# Designing a minibinder against a Rothia Hsp90 ATPase activator homologue

The target is the Activator of Hsp90 ATPase homologue 1/2-like C-terminal domain-containing protein from Rothia.

Target sequence: MNFDFDTIALEQVLTFTHDFEATPEALYEAFTSAELLPQWFGPEGFTVPLDTVDIEVREGGPQKFVMVSEENPEFTSPVNGTFHKLVPGELIEGYEAIGVELAETHGMEEGSYFLNRTAFQKIDENTTRVTITQGPMDPAMHEMATAGWKSSFNKLNRILAA

Starting binder: MAYGNMTPEQRARFDELLEKFQEIIEQMREGDPDAPEKLEELMDELREFFEDTFGSSRFFFLFLGKYKDEIEEIQQ

All structures and outcomes here are a model's predictions, plausible but untested by experiment.

## Mutant 1

Q: Binder residues M6, F14, R58 and K66 contact target D138, M141, E96 and E143, respectively, the last two through salt bridges. What happens to predicted affinity with M6->A + F14->V + R58->N + K66->L?

A: It falls sharply, so the starting binder remains the parent sequence, the best design so far. The model cannot place this mutant reliably. Removing charges and hydrophobic bulk together may be responsible.

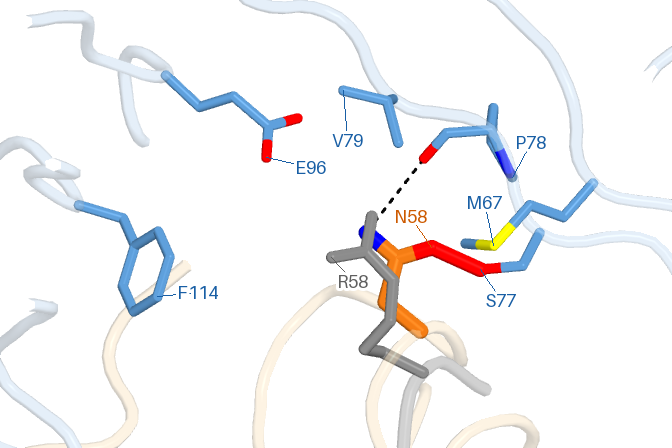
R58->N near target M67, S77 and E96, with the old side chain gray, the new one orange and target residues blue. Throughout, dashed lines are the polar contacts of just the one model drawn; the text counts only contacts that most of the models share.

## Mutant 2

Q: R47 rests on target F75, while F61, in binder helix 3, lies against target F46, V68 and F75 to S77. Where does R47->H + F61->W stand relative to the parent sequence?

A: Behind it in predicted binding. H47 still reaches target F75, but W61 keeps only F46 and F75, and binder S57 loses its hydrogen bond to the target T76 backbone. Tryptophan may be too bulky here.

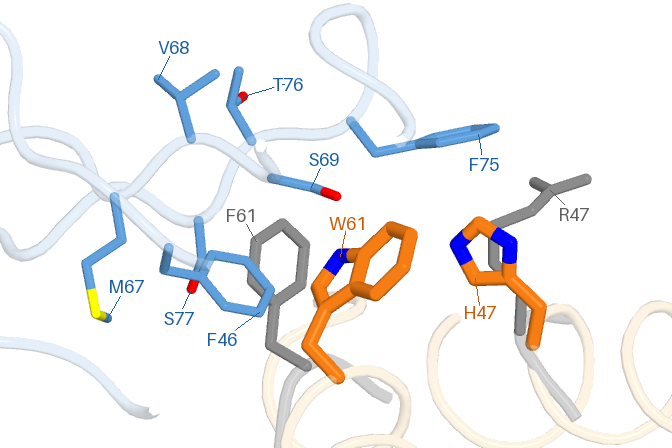
R47->H + F61->W near target F46, F75 and T76.

## Mutant 3

Q: R47 touches target F75, and L64 touches target F46. What consequence does R47->A + L64->Y have for binding?

A: Predicted binding becomes much weaker. A47 makes no lasting contact, and although Y64 still meets target F46, binder L62 leaves target M144. Tyrosine may displace helix 3, though losing arginine could also matter.

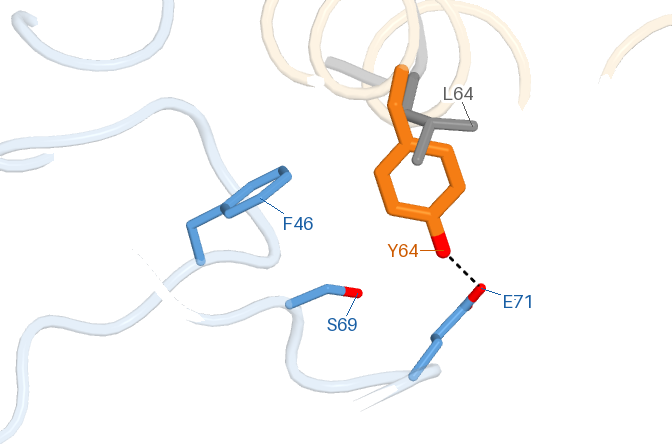
L64->Y near target F46, S69 and E71.

## Mutant 4

Q: Y3, in the binder's N-terminal loop, lies on target F114, and F63 on target M144. What happens to affinity with Y3->F + F63->M?

A: Predicted affinity falls steeply. F3 spreads across target I98, M108, F114 and P136, and M63 retains M144, but binder R11, R58 and F60 lose contacts. The loop's new grip may unsettle the helices.

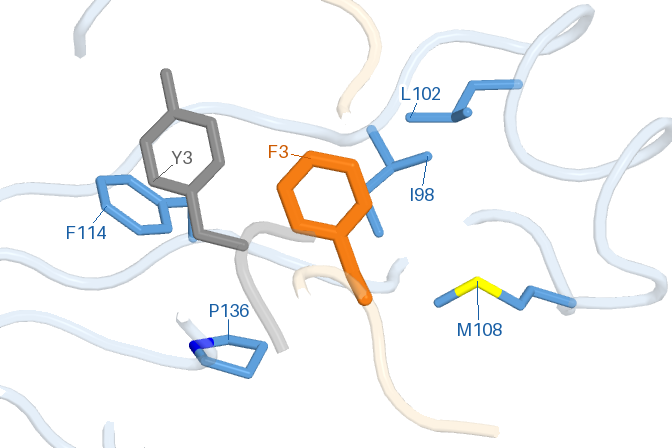
Y3->F near target I98, M108 and F114, with the old binder overlaid on the new pose.

## Mutant 5

Q: A2 grazes target G111, F14 and F54 cover target M141, and F61 sits between target F46 and F75. Where does A2->S + F14->L + F54->A + F61->Y stand?

A: Behind the parent sequence, the model predicts. S2 makes no stable contact, L14 and A54 leave target M141, and Y61 loses target V68 and T76. Uncovering the methionine or crowding position 61 could explain it.

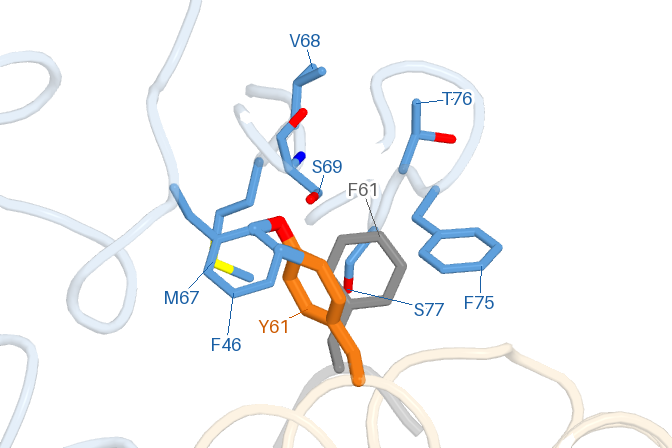
F61->Y near target F46, F75 and S77.

## Mutant 6

Q: F14, in helix 1, contacts target M141, and S57, in helix 3, hydrogen-bonds to the target T76 backbone. What does F14->L + S57->T do to binding?

A: Predicted binding becomes stronger, and both replacements enter the parent sequence. T57 keeps the hydrogen bond, while L14 only brushes target M141. The contacts do not explain the gain.

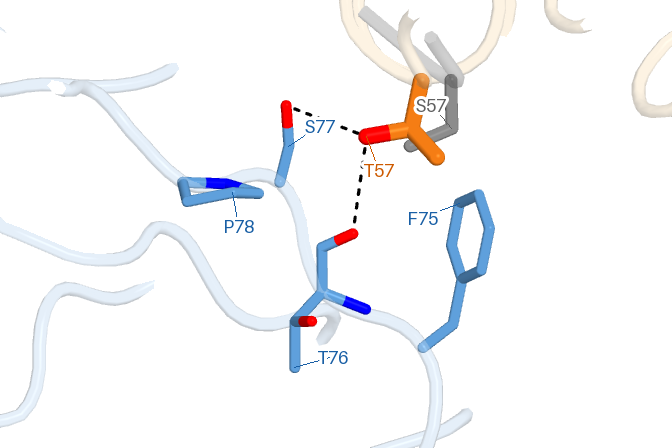
S57->T near target F75, T76 and S77.

## Mutant 7

Q: Y3 now contacts target I98, F114, M137 and D138, and G4 grazes target P136. F61 lies against target F46 and F75, and K68 against E44 and G45. What happens to affinity with Y3->S + G4->N + F61->I + K68->R?

A: Predicted affinity rises, and all four are carried forward. S3 largely withdraws, while N4 hydrogen-bonds to the backbones of target P136 and D138. I61 meets target F46, M67 and S77, and R68 keeps lysine's partners. Asparagine may anchor the loop, though its contribution is not isolated.

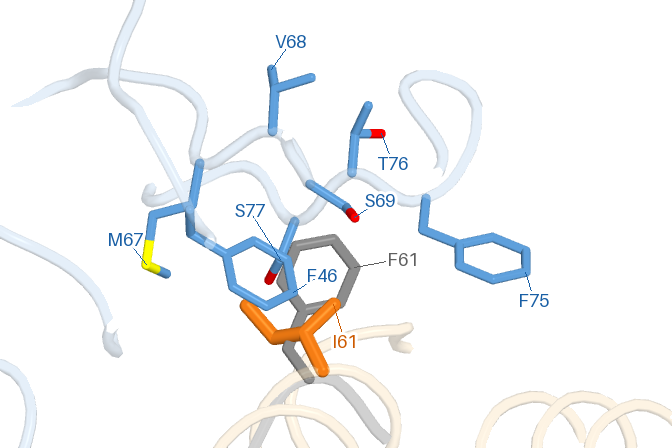
F61->I near target F46, M67 and S77.

## Mutant 8

Q: N4 bonds to target P136 and D138, and I61 touches target F46, M67 and S77. Where does N4->H + I61->V stand?

A: Level with the parent sequence in predicted binding, so neither is kept. H4 rests on target P136 without the hydrogen bonds, while V61 reaches target P43, F46, M67 and F75. New packing may offset the lost bonds.

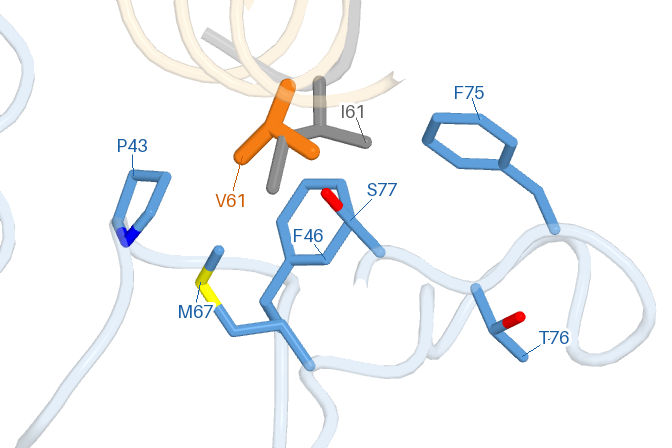
I61->V near target P43, F46, M67 and F75.

## Mutant 9

Q: N5 hydrogen-bonds to target Q12, and G65, in helix 3, skims target P43 and F46. What consequence does N5->I + G65->A have?

A: Predicted binding strengthens, and this becomes the parent sequence. I5 nestles against target Q12, M137 and D138, and A65 against P43. Binder L18 also reaches target M144. Both replacements add nonpolar surface, and alanine probably steadies the helix.

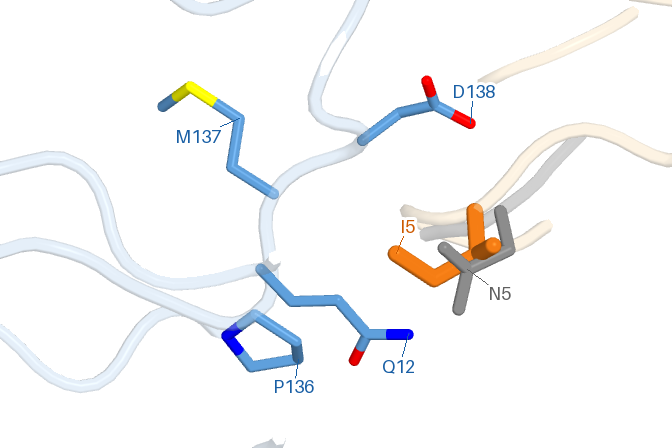
N5->I near target Q12, M137 and D138.

## Mutant 10

Q: M6 packs against and hydrogen-bonds to target D138. M1, S56 and L64 lightly touch target M108, I98 and F46, respectively. What happens to affinity with M1->I + M6->R + S56->N + L64->M?

A: Predicted affinity falls. I1 and N56 remain marginal, and M64 settles on target F46 and F75. R6 loses target D138 despite their opposite charges, and binder N4 loses its bonds to target Y113 and P136. A shifted loop is a plausible cause.

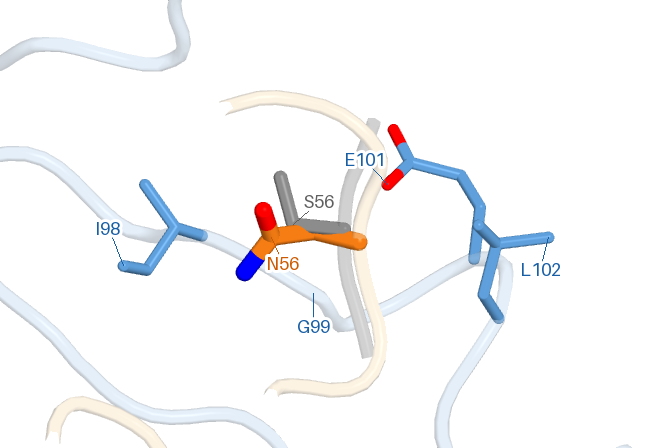
S56->N near target I98, G99 and L102.

## Mutant 11

Q: T57 touches target F75 and hydrogen-bonds to T76 and S77, while K66 lies over target M144 and A147. Where does T57->N + K66->G stand?

A: Level in predicted binding, so the parent sequence stays. N57 keeps target F75 and T76, and G66 only skims lysine's partners. Binder Y67 moves onto target M144, perhaps compensating.

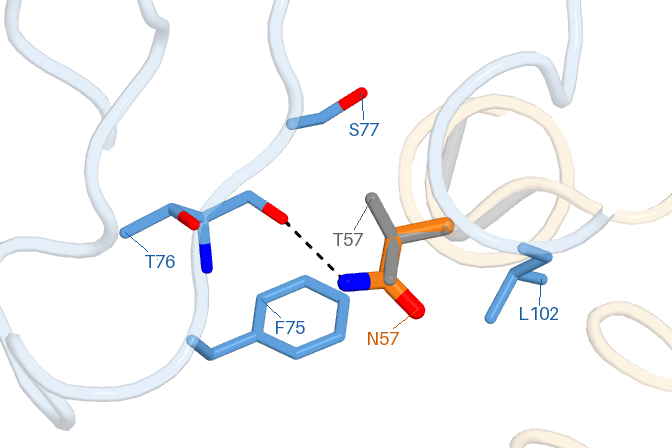
T57->N near target F75, T76 and S77.

## Mutant 12

Q: A2 and D52 both graze target M108, and D52 also H106. What does A2->P + D52->N do to binding?

A: Essentially nothing, by prediction, and neither is adopted. Neither new residue holds a contact, suggesting that these edge positions contribute little.

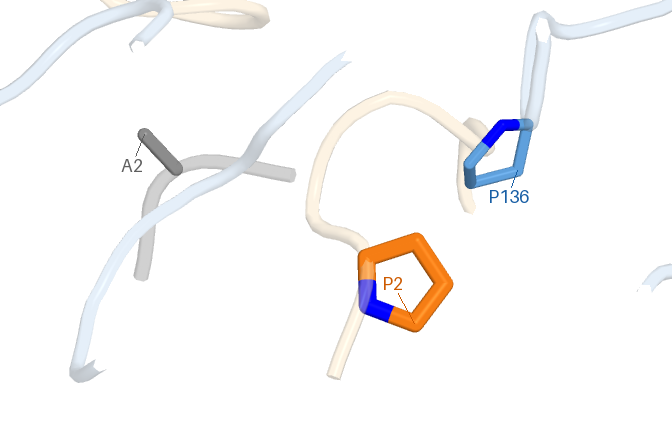
A2->P near target P136, with the old binder overlaid on the new pose.

## Mutant 13

Q: M1 brushes target M108, and Q75, at the end of helix 3, has no regular partner. What happens to affinity with M1->K + Q75->Y?

A: Predicted affinity holds steady, as does the parent sequence. Neither K1 nor Y75 engages the target, so the chain ends probably matter little.

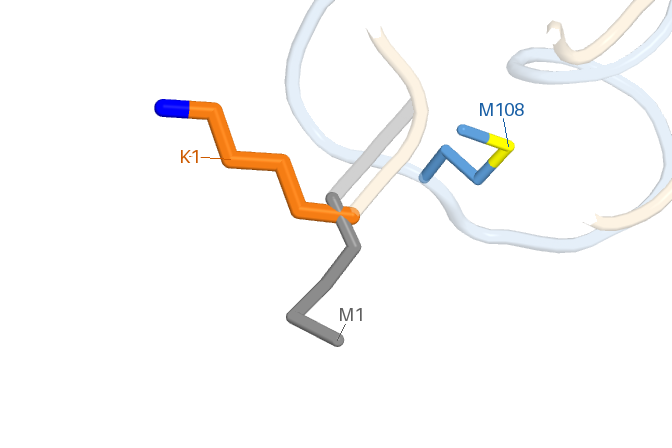
M1->K near target M108.

## Mutant 14

Q: E51, in helix 2, rests on target L102, while Q75 is free of the target. Where does E51->L + Q75->Y stand?

A: Level in predicted binding, and neither is retained. Y75 stays free and L51 hardly reaches target L102, so the added hydrophobic surface seems to go unused.

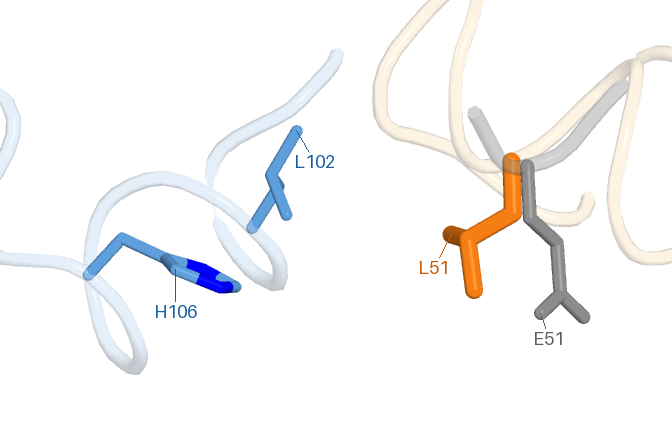
E51->L near target L102 and H106.

## Mutant 15

Q: I5 touches target Q12, M137 and D138, and E51 touches target L102. T57 bonds to target T76 and S77, while R58 pairs with target E96 and contacts M67 and P78. What consequence does I5->T + E51->S + T57->Y + R58->N have?

A: Predicted binding weakens. T5 keeps only target Q12, S51 disengages, and Y57 packs on target F75 without hydrogen bonds. N58 bonds to target S77 but cannot form the salt bridge. The thinner polar network is a likely contributor.

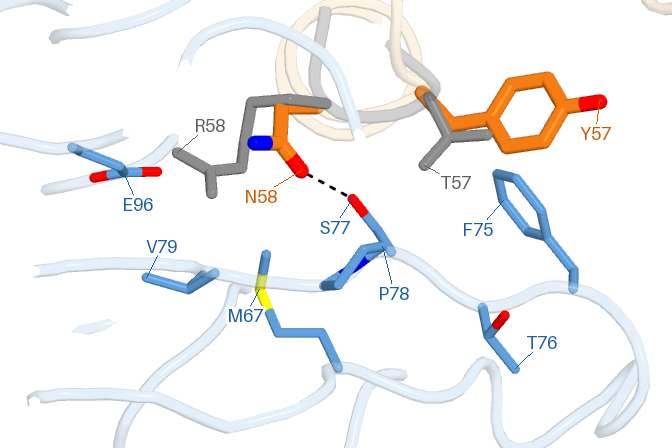
T57->Y + R58->N near target F75, S77 and E96.

## Mutant 16

Q: S56, in the loop before helix 3, skims target I98, G99, E101 and L102, and A65 sits on target P43. What happens to affinity with S56->L + A65->G?

A: Predicted affinity drops sharply. L56 gains packing on target I98, but G65 nearly loses P43, and binder L18 leaves target M144. Glycine may loosen the helix, or leucine may distort the loop.

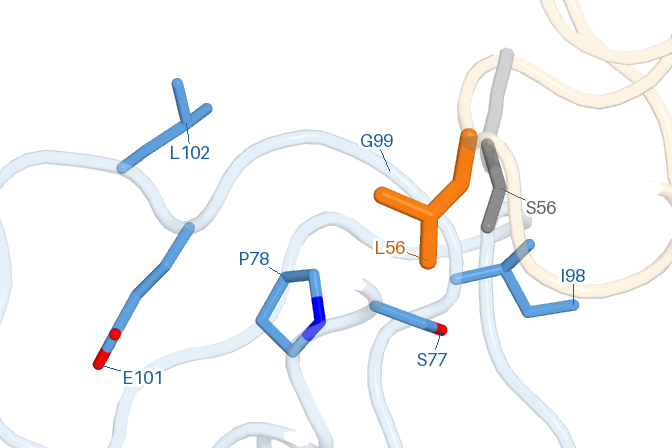
S56->L near target I98, G99 and L102.

## Mutant 17

Q: F50 covers target M141, and F59 spans target I98, F114 and M141. A65 meets target P43, and K66 meets M144 and A147. Where does F50->M + F59->L + A65->V + K66->I stand?

A: Far behind in predicted binding. M50 disengages, and L59 trades target I98 and F114 for M144. V65 adds target F46, and I66 keeps lysine's partners. Losing the rings probably hurts, and beta-branched side chains may strain helix 3.

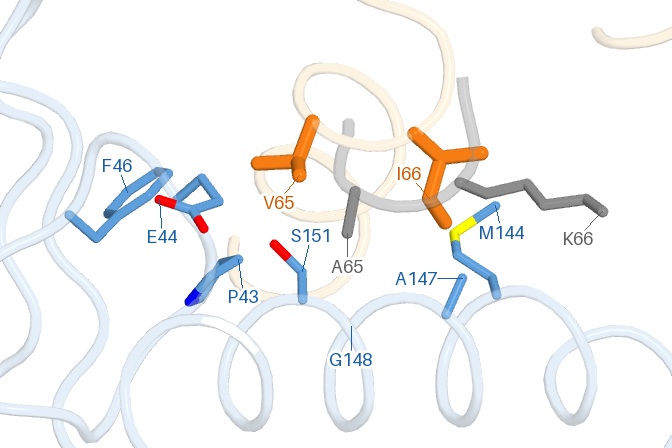
A65->V + K66->I near target P43, F46, M144 and A147.

## Mutant 18

Q: I61 contacts target P43, F46 and F75, and L64 grazes the two phenylalanines. What does I61->V + L64->V do to binding?

A: Predicted binding is about unchanged, and the parent sequence stands. V61 keeps the same partners and V64 still brushes target F46, so this patch appears to tolerate smaller aliphatic residues.

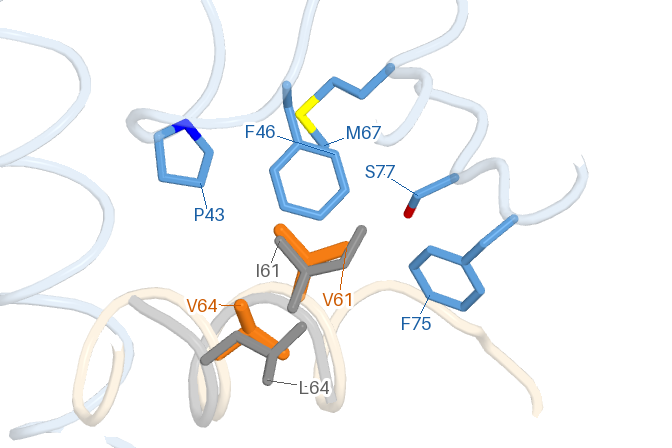
I61->V + L64->V near target P43, F46 and F75.

## What the target wants

The best design is mutant 9, which also carries the replacements of mutants 6 and 7. It is predicted to bind far better than the starting binder, with a confidently modelled interface.

Final binder: MASNIMTPEQRARLDELLEKFQEIIEQMREGDPDAPEKLEELMDELREFFEDTFGSTRFFILFLAKYRDEIEEIQQ

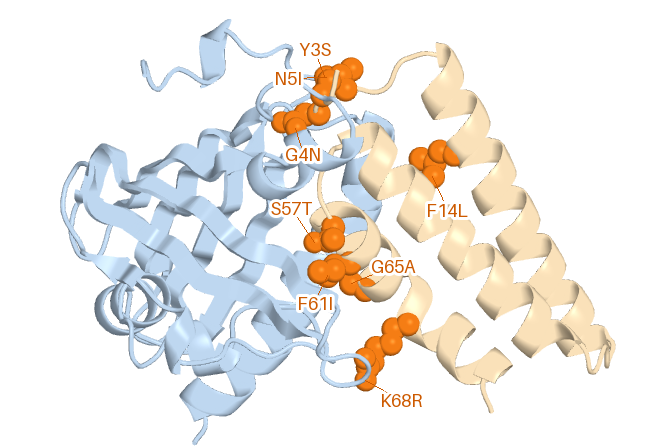
The final complex, with the target pale blue, the binder pale orange and changed side chains as orange spheres.

Most replacements came in groups, so preferences at single positions are inferences. The predictions favor a hydrophobic core, with binder F50, F54 and F59 around target M141, and L18, L62 and F63 against target M144. Facing target P43, F46 and F75, they favor isoleucine or valine at 61 and alanine at 65.

Beside this core, they favor a small polar residue at 57 for the target T76 backbone, and arginine at 58 for target E96. In the N-terminal loop, N4, I5 and M6 hold target P136 to D138. The chain ends appear tolerant.

The predictions argue against tryptophan or tyrosine at 61, tyrosine at 57 or 64, and removing R58, M6 or the core phenylalanines. Extra contact at one position is not enough, since several mutants gain it while losing their hold elsewhere.